The target was glutathione peroxidase from Alphaproteobacteria.

Target sequence: MIDRRRVITAIAAGAALPLTARSVFAQAAMSRMTAYGFSFQGLKGGDIRLADFAGKPVLVVNTASLCGYTPQYAGLQELWTQFRERGLMIIGVPSNDFGAQEPGGASDIAHTAEQTYHVSFPITVKTSVKGPNAHPFYKWAAAERPADLPSWNFHKYLVGRDGHIAEAFSSRIEPTDTRVVTAVARALTA

Starting minibinder sequence: MSEADAAEAAILEKKARGVHKQFWELQYRIEEEGGMMTPAEREEMIRLHKMHAALLKQIHEIKQ

Computed backbone of the complex, before any changes:
Amino acid sequence: MIDRRRVITAIAAGAALPLTARSVFAQAAMSRMTAYGFSFQGLKGGDIRLADFAGKPVLVVNTASLCGYTPQYAGLQELWTQFRERGLMIIGVPSNDFGAQEPGGASDIAHTAEQTYHVSFPITVKTSVKGPNAHPFYKWAAAERPADLPSWNFHKYLVGRDGHIAEAFSSRIEPTDTRVVTAVARALTA
Amino acid sequence: MSEADAAEAAILEKKARGVHKQFWELQYRIEEEGGMMTPAEREEMIRLHKMHAALLKQIHEIKQ
């Protein structure tokens, strides 16, 4: 037992591995992480550190201001109002990655979210959420749930109280859908 | 809120739901066509967004 651990550790540490084997090791290390290892820059400055929400479920939603799903901001705010005092956090992550539907800057993003839809949950700076330049949270989420990648704006990842992804909801599932509400309520009690 | 204000808000809310439906129909079409807005689709999306925002603002002002 002890000799196997030392031999395995020494071999793994000293072996000249091909690029695909190195990629597998990086993937395995990322999968041991929780969401709490990540942070976003806030739209109005400062850090939104996921570690600050440890023990609370966090709904992470990529957003856009010029999308047919943009009215979902209202449903996200309703969900936030319903569950915030029970511990739910919602983070909006604006992105131009789907259909170039977030073309504007920080003031345009804030105007849509805050003035039009009265959002009061945290919103990040415009962020890449897919591909090789994706934010580390989204790379980690893709590794954790490869069947549940964002396919459009307003994809939703529910991070459980243990920091792992408990559920994912596609763009066309409204934030007030029973599936979302039930999953949030369960995550708050789990 | 007065009876007249409630009736006005209800009319505006019905209009806003109609615009929301147009958002979904346009968005659904964009995704079926490969996910990039044509210039015409972009102009229509901007128009719908402006119209919806104006309706929401009017509803908010009535309900304050």

Nothing here was measured; every structure and every effect on binding is a prediction.

We began with Trp24→Arg. Introduced into this binder, it severely impaired predicted binding. The tryptophan, on the first helix, had rested against the target's Tyr69 and Arg172, whereas arginine only grazed the target's Gly68 and Glu174. Giving up a hydrophobic contact and bringing a positive charge near Arg172 may both have hurt.

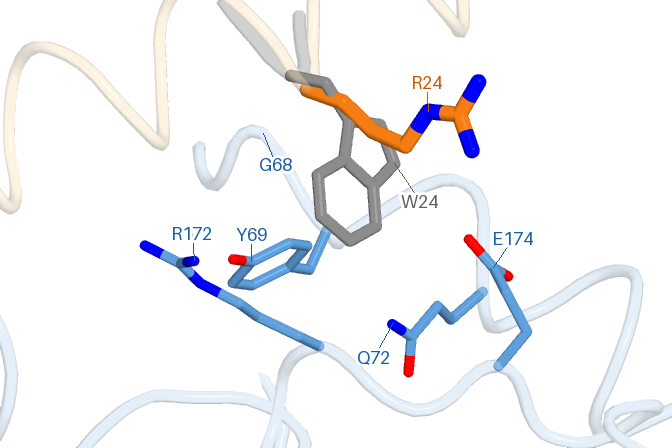
Trp24→Arg, with the old side chain in gray, the new one in orange, and target residues Gly68, Tyr69, Gln72, Arg172 and Glu174 in blue. Dashes in these pictures mark polar contacts in a single prediction; the description keeps to bonds found in a majority of the models.

For the mutant combining Met37→Trp and His52→Leu, predicted affinity declined steeply. In the binder's loop, tryptophan kept methionine's contact with the target's Gln101 and also reached its Leu66. On the second helix, leucine still met the target's Pro71 and Tyr117 but could not make histidine's hydrogen bond to Tyr117. That loss was a plausible cause, though neither change was tested alone.

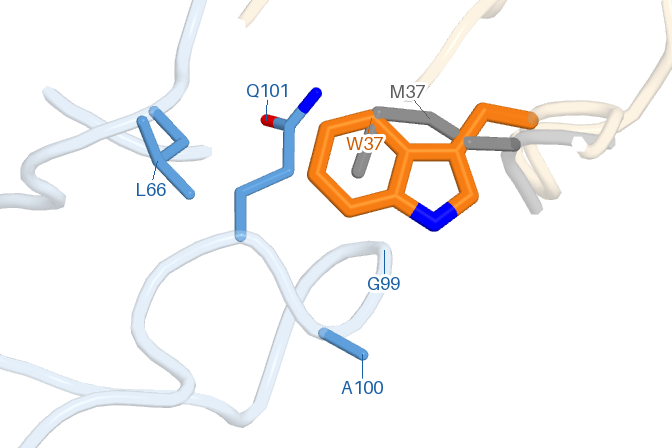
Met37→Trp beside target residues Leu66, Gly99, Ala100 and Gln101.

Glu31→Ser with Arg42→Lys yielded a binder expected to grip far less firmly than the parent sequence. Glu31, on the first helix, had lain against the target's Tyr69 and Trp152, with a hydrogen bond to Tyr69 and a salt bridge to its Arg172. Arg42, on the second helix, had only skimmed the surface. The mutant could not be placed reliably on the target, and this pair alone could not tell us which change mattered.

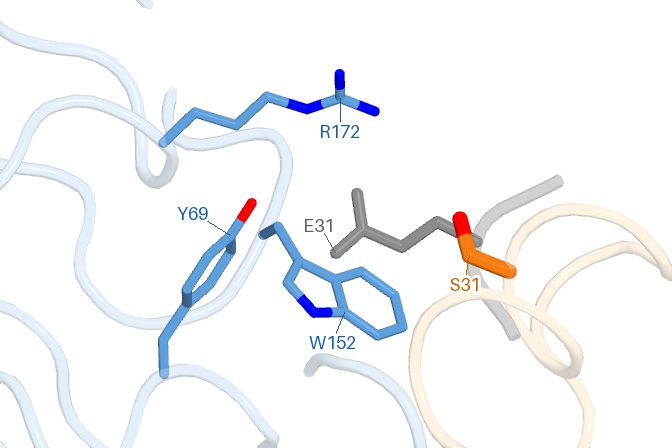
Glu31→Ser with target residues Tyr69, Trp152 and Arg172.

When introduced into the first helix, Tyr28→Ile improved predicted binding. Both side chains leaned on the target's Arg172, so the contacts did not explain the gain; perhaps the smaller one fitted more comfortably. This mutant became the parent sequence.

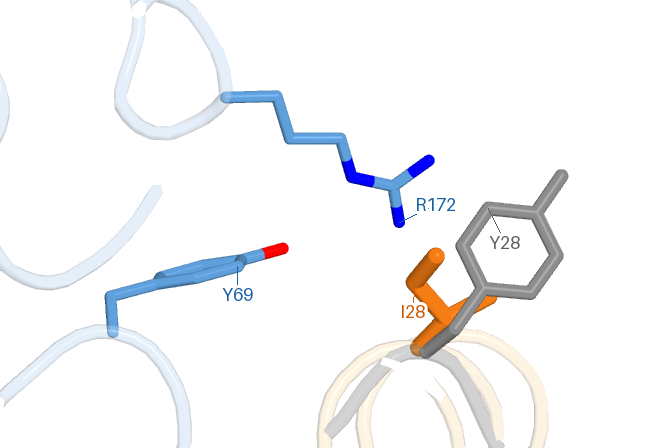
Tyr28→Ile beside target residues Tyr69 and Arg172.

For the Glu41→Gln mutant, computed affinity held steady. Neither residue made lasting contact with the target from this spot on the second helix, which was probably why removing the charge mattered little. Glu41 stayed.

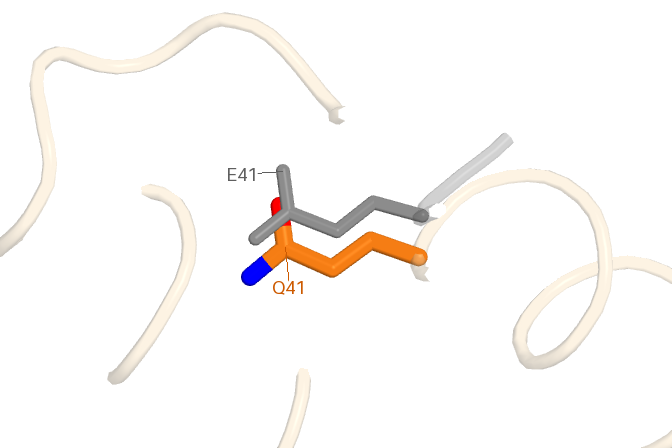
Glu41→Gln, with no target residue near enough to draw.

Gln27→Arg gave a binder predicted to hold the target much less firmly than the parent sequence. From the first helix, glutamine had nestled among the target's Cys67, Gly68, Tyr69 and Trp152, hydrogen bonding to the Gly68 backbone and to the target's Gln101. With arginine, no dependable bound arrangement emerged. A longer, charged side chain presumably could not reproduce the neutral amide's close fit.

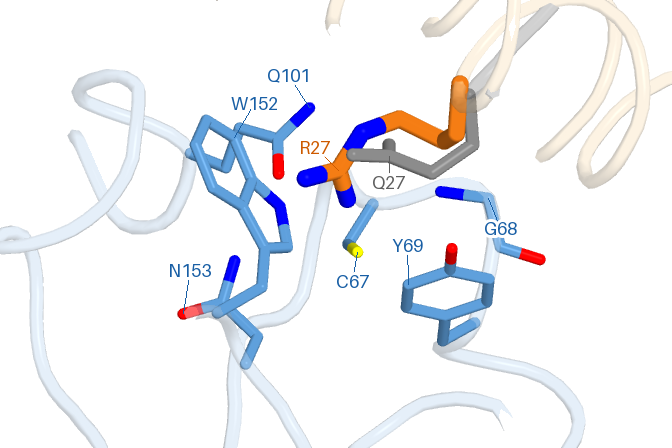
Gln27→Arg, laid onto the parent's pose, among target residues Cys67, Gly68, Tyr69, Gln101 and Trp152.

Introduced alone, Glu31→Gly greatly impaired modelled binding. Glycine had no side chain to offer the target's Tyr69, Trp152 and Arg172, and the binder's placement again became uncertain. Glycine can also loosen a helix, but together with the earlier serine mutant, this suggested that glutamate's hydrogen bond and salt bridge helped anchor the binder.

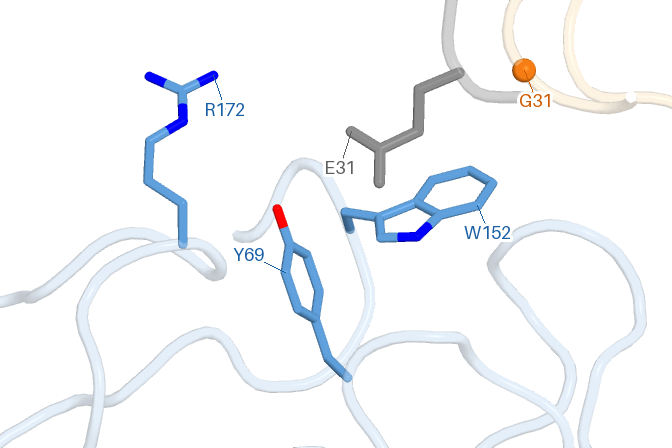
Glu31→Gly with target residues Tyr69, Trp152 and Arg172.

For the mutant carrying Gly18→Glu and His20→Val, both on the first helix, predicted affinity improved. Position 18 had no stable target contact before or after, and valine met the target's Pro71 as histidine had. Glutamate may have steadied the helix, or valine may have better suited the nonpolar proline ring; we could not separate the two. Both entered the parent sequence.

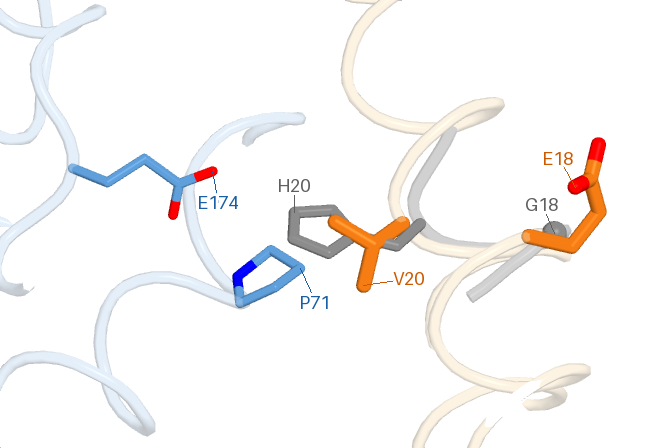
His20→Val and Gly18→Glu, with target residues Pro71 and Glu174.

Phe23→Leu yielded a binder expected to grip more firmly than the parent sequence. Leucine, on the first helix, covered the target's Gly68 and Pro71 as phenylalanine had, while the binder's His60 lost touch with the target's His118. With no contact gained, a better fit for the smaller side chain was only an inference. Leu23 was carried forward.

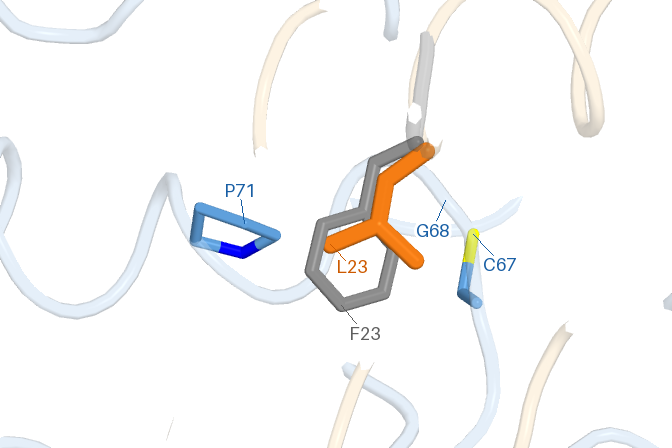
Phe23→Leu beside target residues Cys67, Gly68 and Pro71.

Placed in this new parent, Ile28→Glu had essentially no effect on predicted binding. Glutamate kept the contact with the target's Arg172 and added a salt bridge to it. The cost of stripping water from the charges may have offset that attraction, and the binder's Glu31 already paired with the same arginine. Ile28 remained.

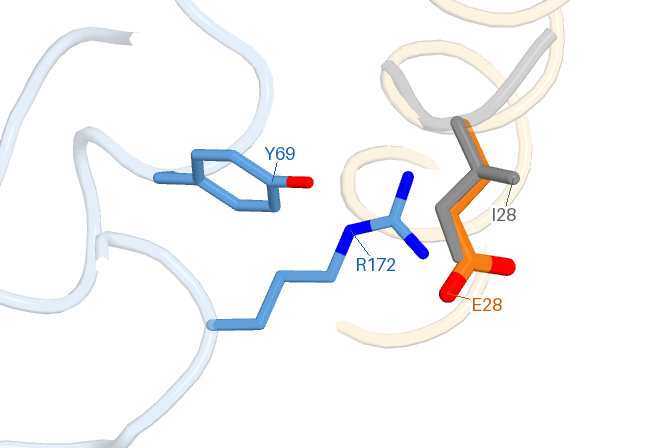
Ile28→Glu beside target residues Tyr69 and Arg172.

For the Met36→Val mutant, modelled affinity was about unchanged. Methionine had reached from the binder's loop to the target's Gly99, while the shorter valine found no consistent partner. That contact apparently contributed little, and the parent sequence stood.

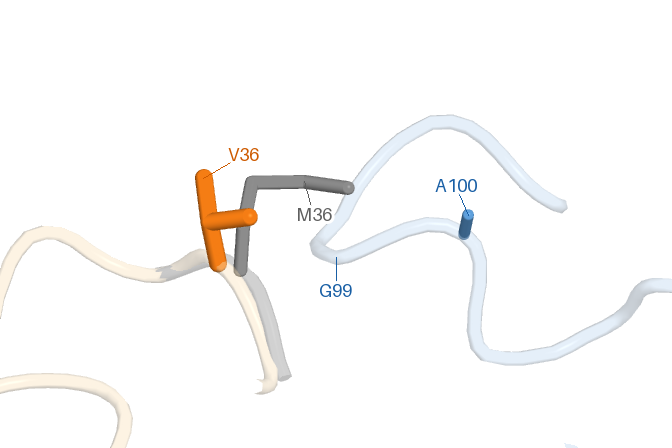
Met36→Val near target residues Gly99 and Ala100.

Gln27→Leu with Gly35→Tyr produced a binder whose predicted grip was far weaker than the parent's. Leucine still touched the target's Gly68, Tyr69 and Trp152, but lost Cys67 and the hydrogen bonds to Gly68 and Gln101. The new loop tyrosine settled against Trp152, which glycine had only brushed.

Elsewhere, the binder's Trp24 and Ile28 parted from the target's Arg172, and its Glu31 lost the hydrogen bond to the target's Tyr69. The binder's Ala53 and His60 gained contacts with the target's Thr116 and His118, respectively. Losing the amide was a likely contributor, given the earlier arginine mutant at 27, but the bulky tyrosine could also have shifted the interface.

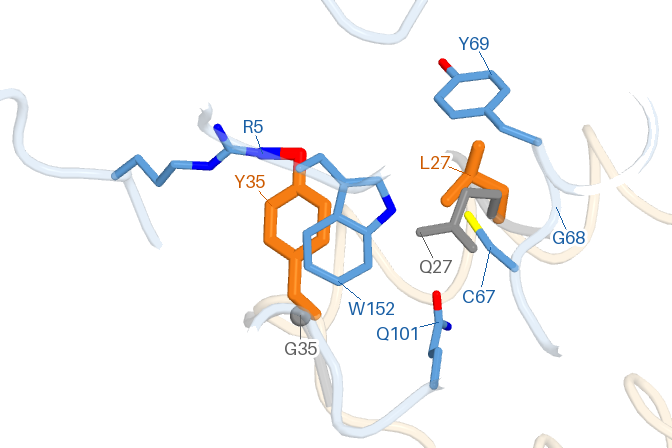
Gln27→Leu and Gly35→Tyr among target residues Cys67, Gly68, Tyr69, Gln101 and Trp152.

Introduced by itself, Arg42→Lys made no appreciable difference to computed binding. Arginine had skirted the target's Leu66 and Pro103; lysine kept the positive charge and sat more fully against Leu66. The change was not retained. Although the parent now differed, this result pointed to Glu31→Ser as the probable source of the earlier double mutant's loss.

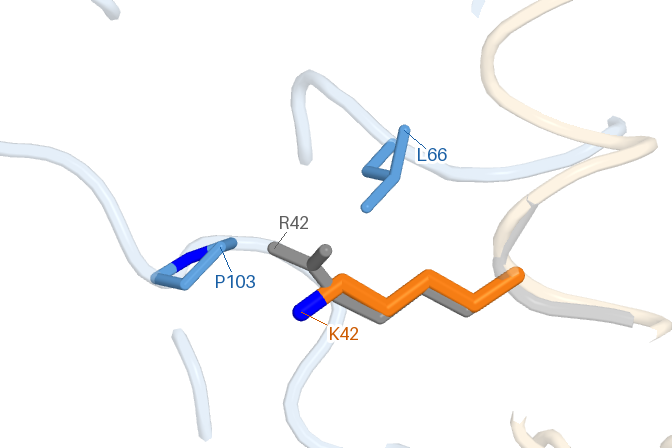
Arg42→Lys near target residues Leu66 and Pro103.

For the Leu23→Tyr mutant, predicted affinity declined. Tyrosine kept the contacts with the target's Gly68 and Pro71 and added Cys67. Meanwhile, the binder's His49 traded its contacts with the target's Leu66 and Thr70, and its hydrogen bond to the Cys67 backbone, for a contact with the target's Thr112. Leucine had now outperformed both aromatic residues, suggesting that a ring crowded this spot, and it stayed.

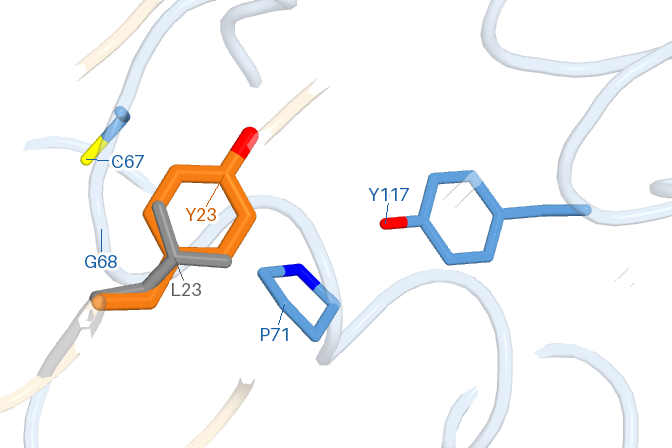
Leu23→Tyr with target residues Cys67, Gly68, Pro71 and Tyr117.

His49→Ser, on the second helix, yielded a binder expected to grip about as firmly as the parent sequence. Serine only just reached the target's Leu66, giving up histidine's contact with Thr70 and its hydrogen bond to the Cys67 backbone. The contacts did not explain this tolerance, which cast doubt on those same losses as the reason for the previous decline. His49 was kept.

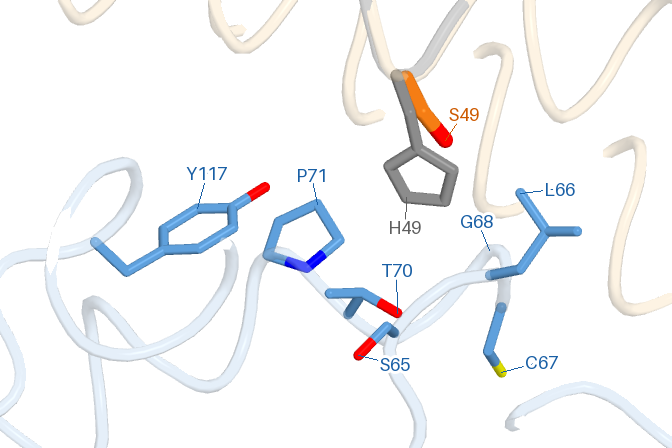
His49→Ser near target residues including Leu66, Cys67 and Thr70.

When introduced into the parent sequence, Trp24→Ile left predicted binding about the same. Tryptophan by then touched the target's Tyr69, Arg172 and Glu174, while isoleucine touched only Tyr69. Set beside the arginine mutant of the starting binder, this suggested that hydrophobic contact with Tyr69 mattered more than the large ring's reach. Trp24 remained.

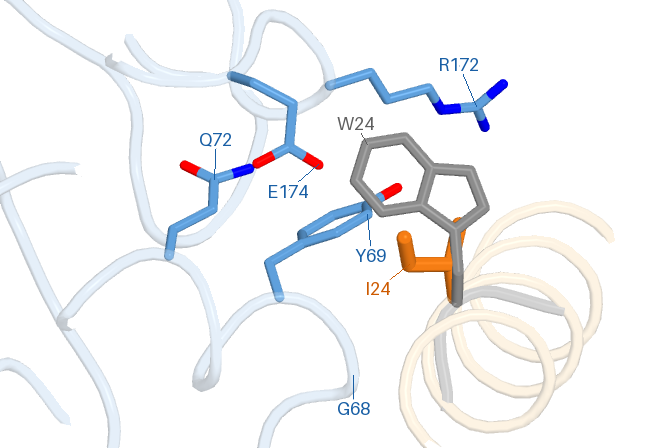
Trp24→Ile with target residues Gly68, Tyr69, Gln72, Arg172 and Glu174.

The best design overall carried Gly18→Glu, His20→Val, Phe23→Leu and Tyr28→Ile. It was predicted to bind far better than the starting sequence, with a confidently modelled interface.

Final sequence: MSEADAAEAAILEKKAREVVKQLWELQIRIEEEGGMMTPAEREEMIRLHKMHAALLKQIHEIKQ

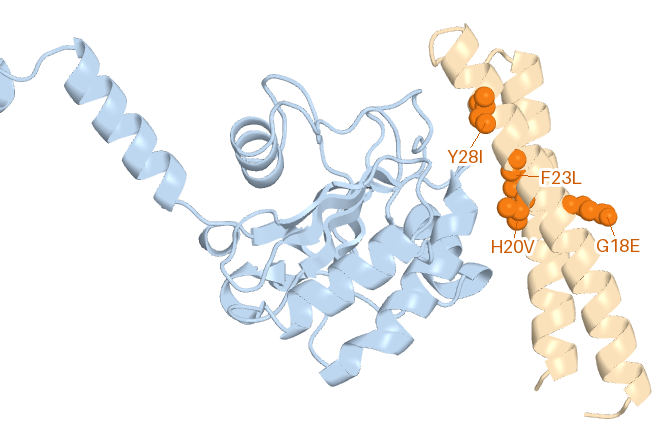
The final complex, with the target in pale blue, the binder in pale orange, and side chains that differ from the start as orange spheres.

So what did this target want from a binder? Above all, the predictions favored two polar anchors on the first helix: Gln27, hydrogen bonded to the target's Gly68 backbone and Gln101, and Glu31, engaging the target's Tyr69, Trp152 and Arg172. Around them, they favored leucine at 23 over the target's Gly68 and Pro71, a hydrophobic residue at 24 against its Tyr69, and isoleucine or glutamate at 28 beside its Arg172. The binder's Glu18 and Val20 were favored as a pair.

On the second helix, the best design kept Met45 against the target's Leu66 to Gly68, and His52 and Leu56 against the target's Tyr117, though none was tested alone. Binder positions 36, 41, 42 and 49 tolerated the single changes tried. The predictions argued against replacing either anchor, against arginine at 24, against aromatic rings at 23 and tyrosine at 28, and against combining tryptophan at 37 with leucine at 52.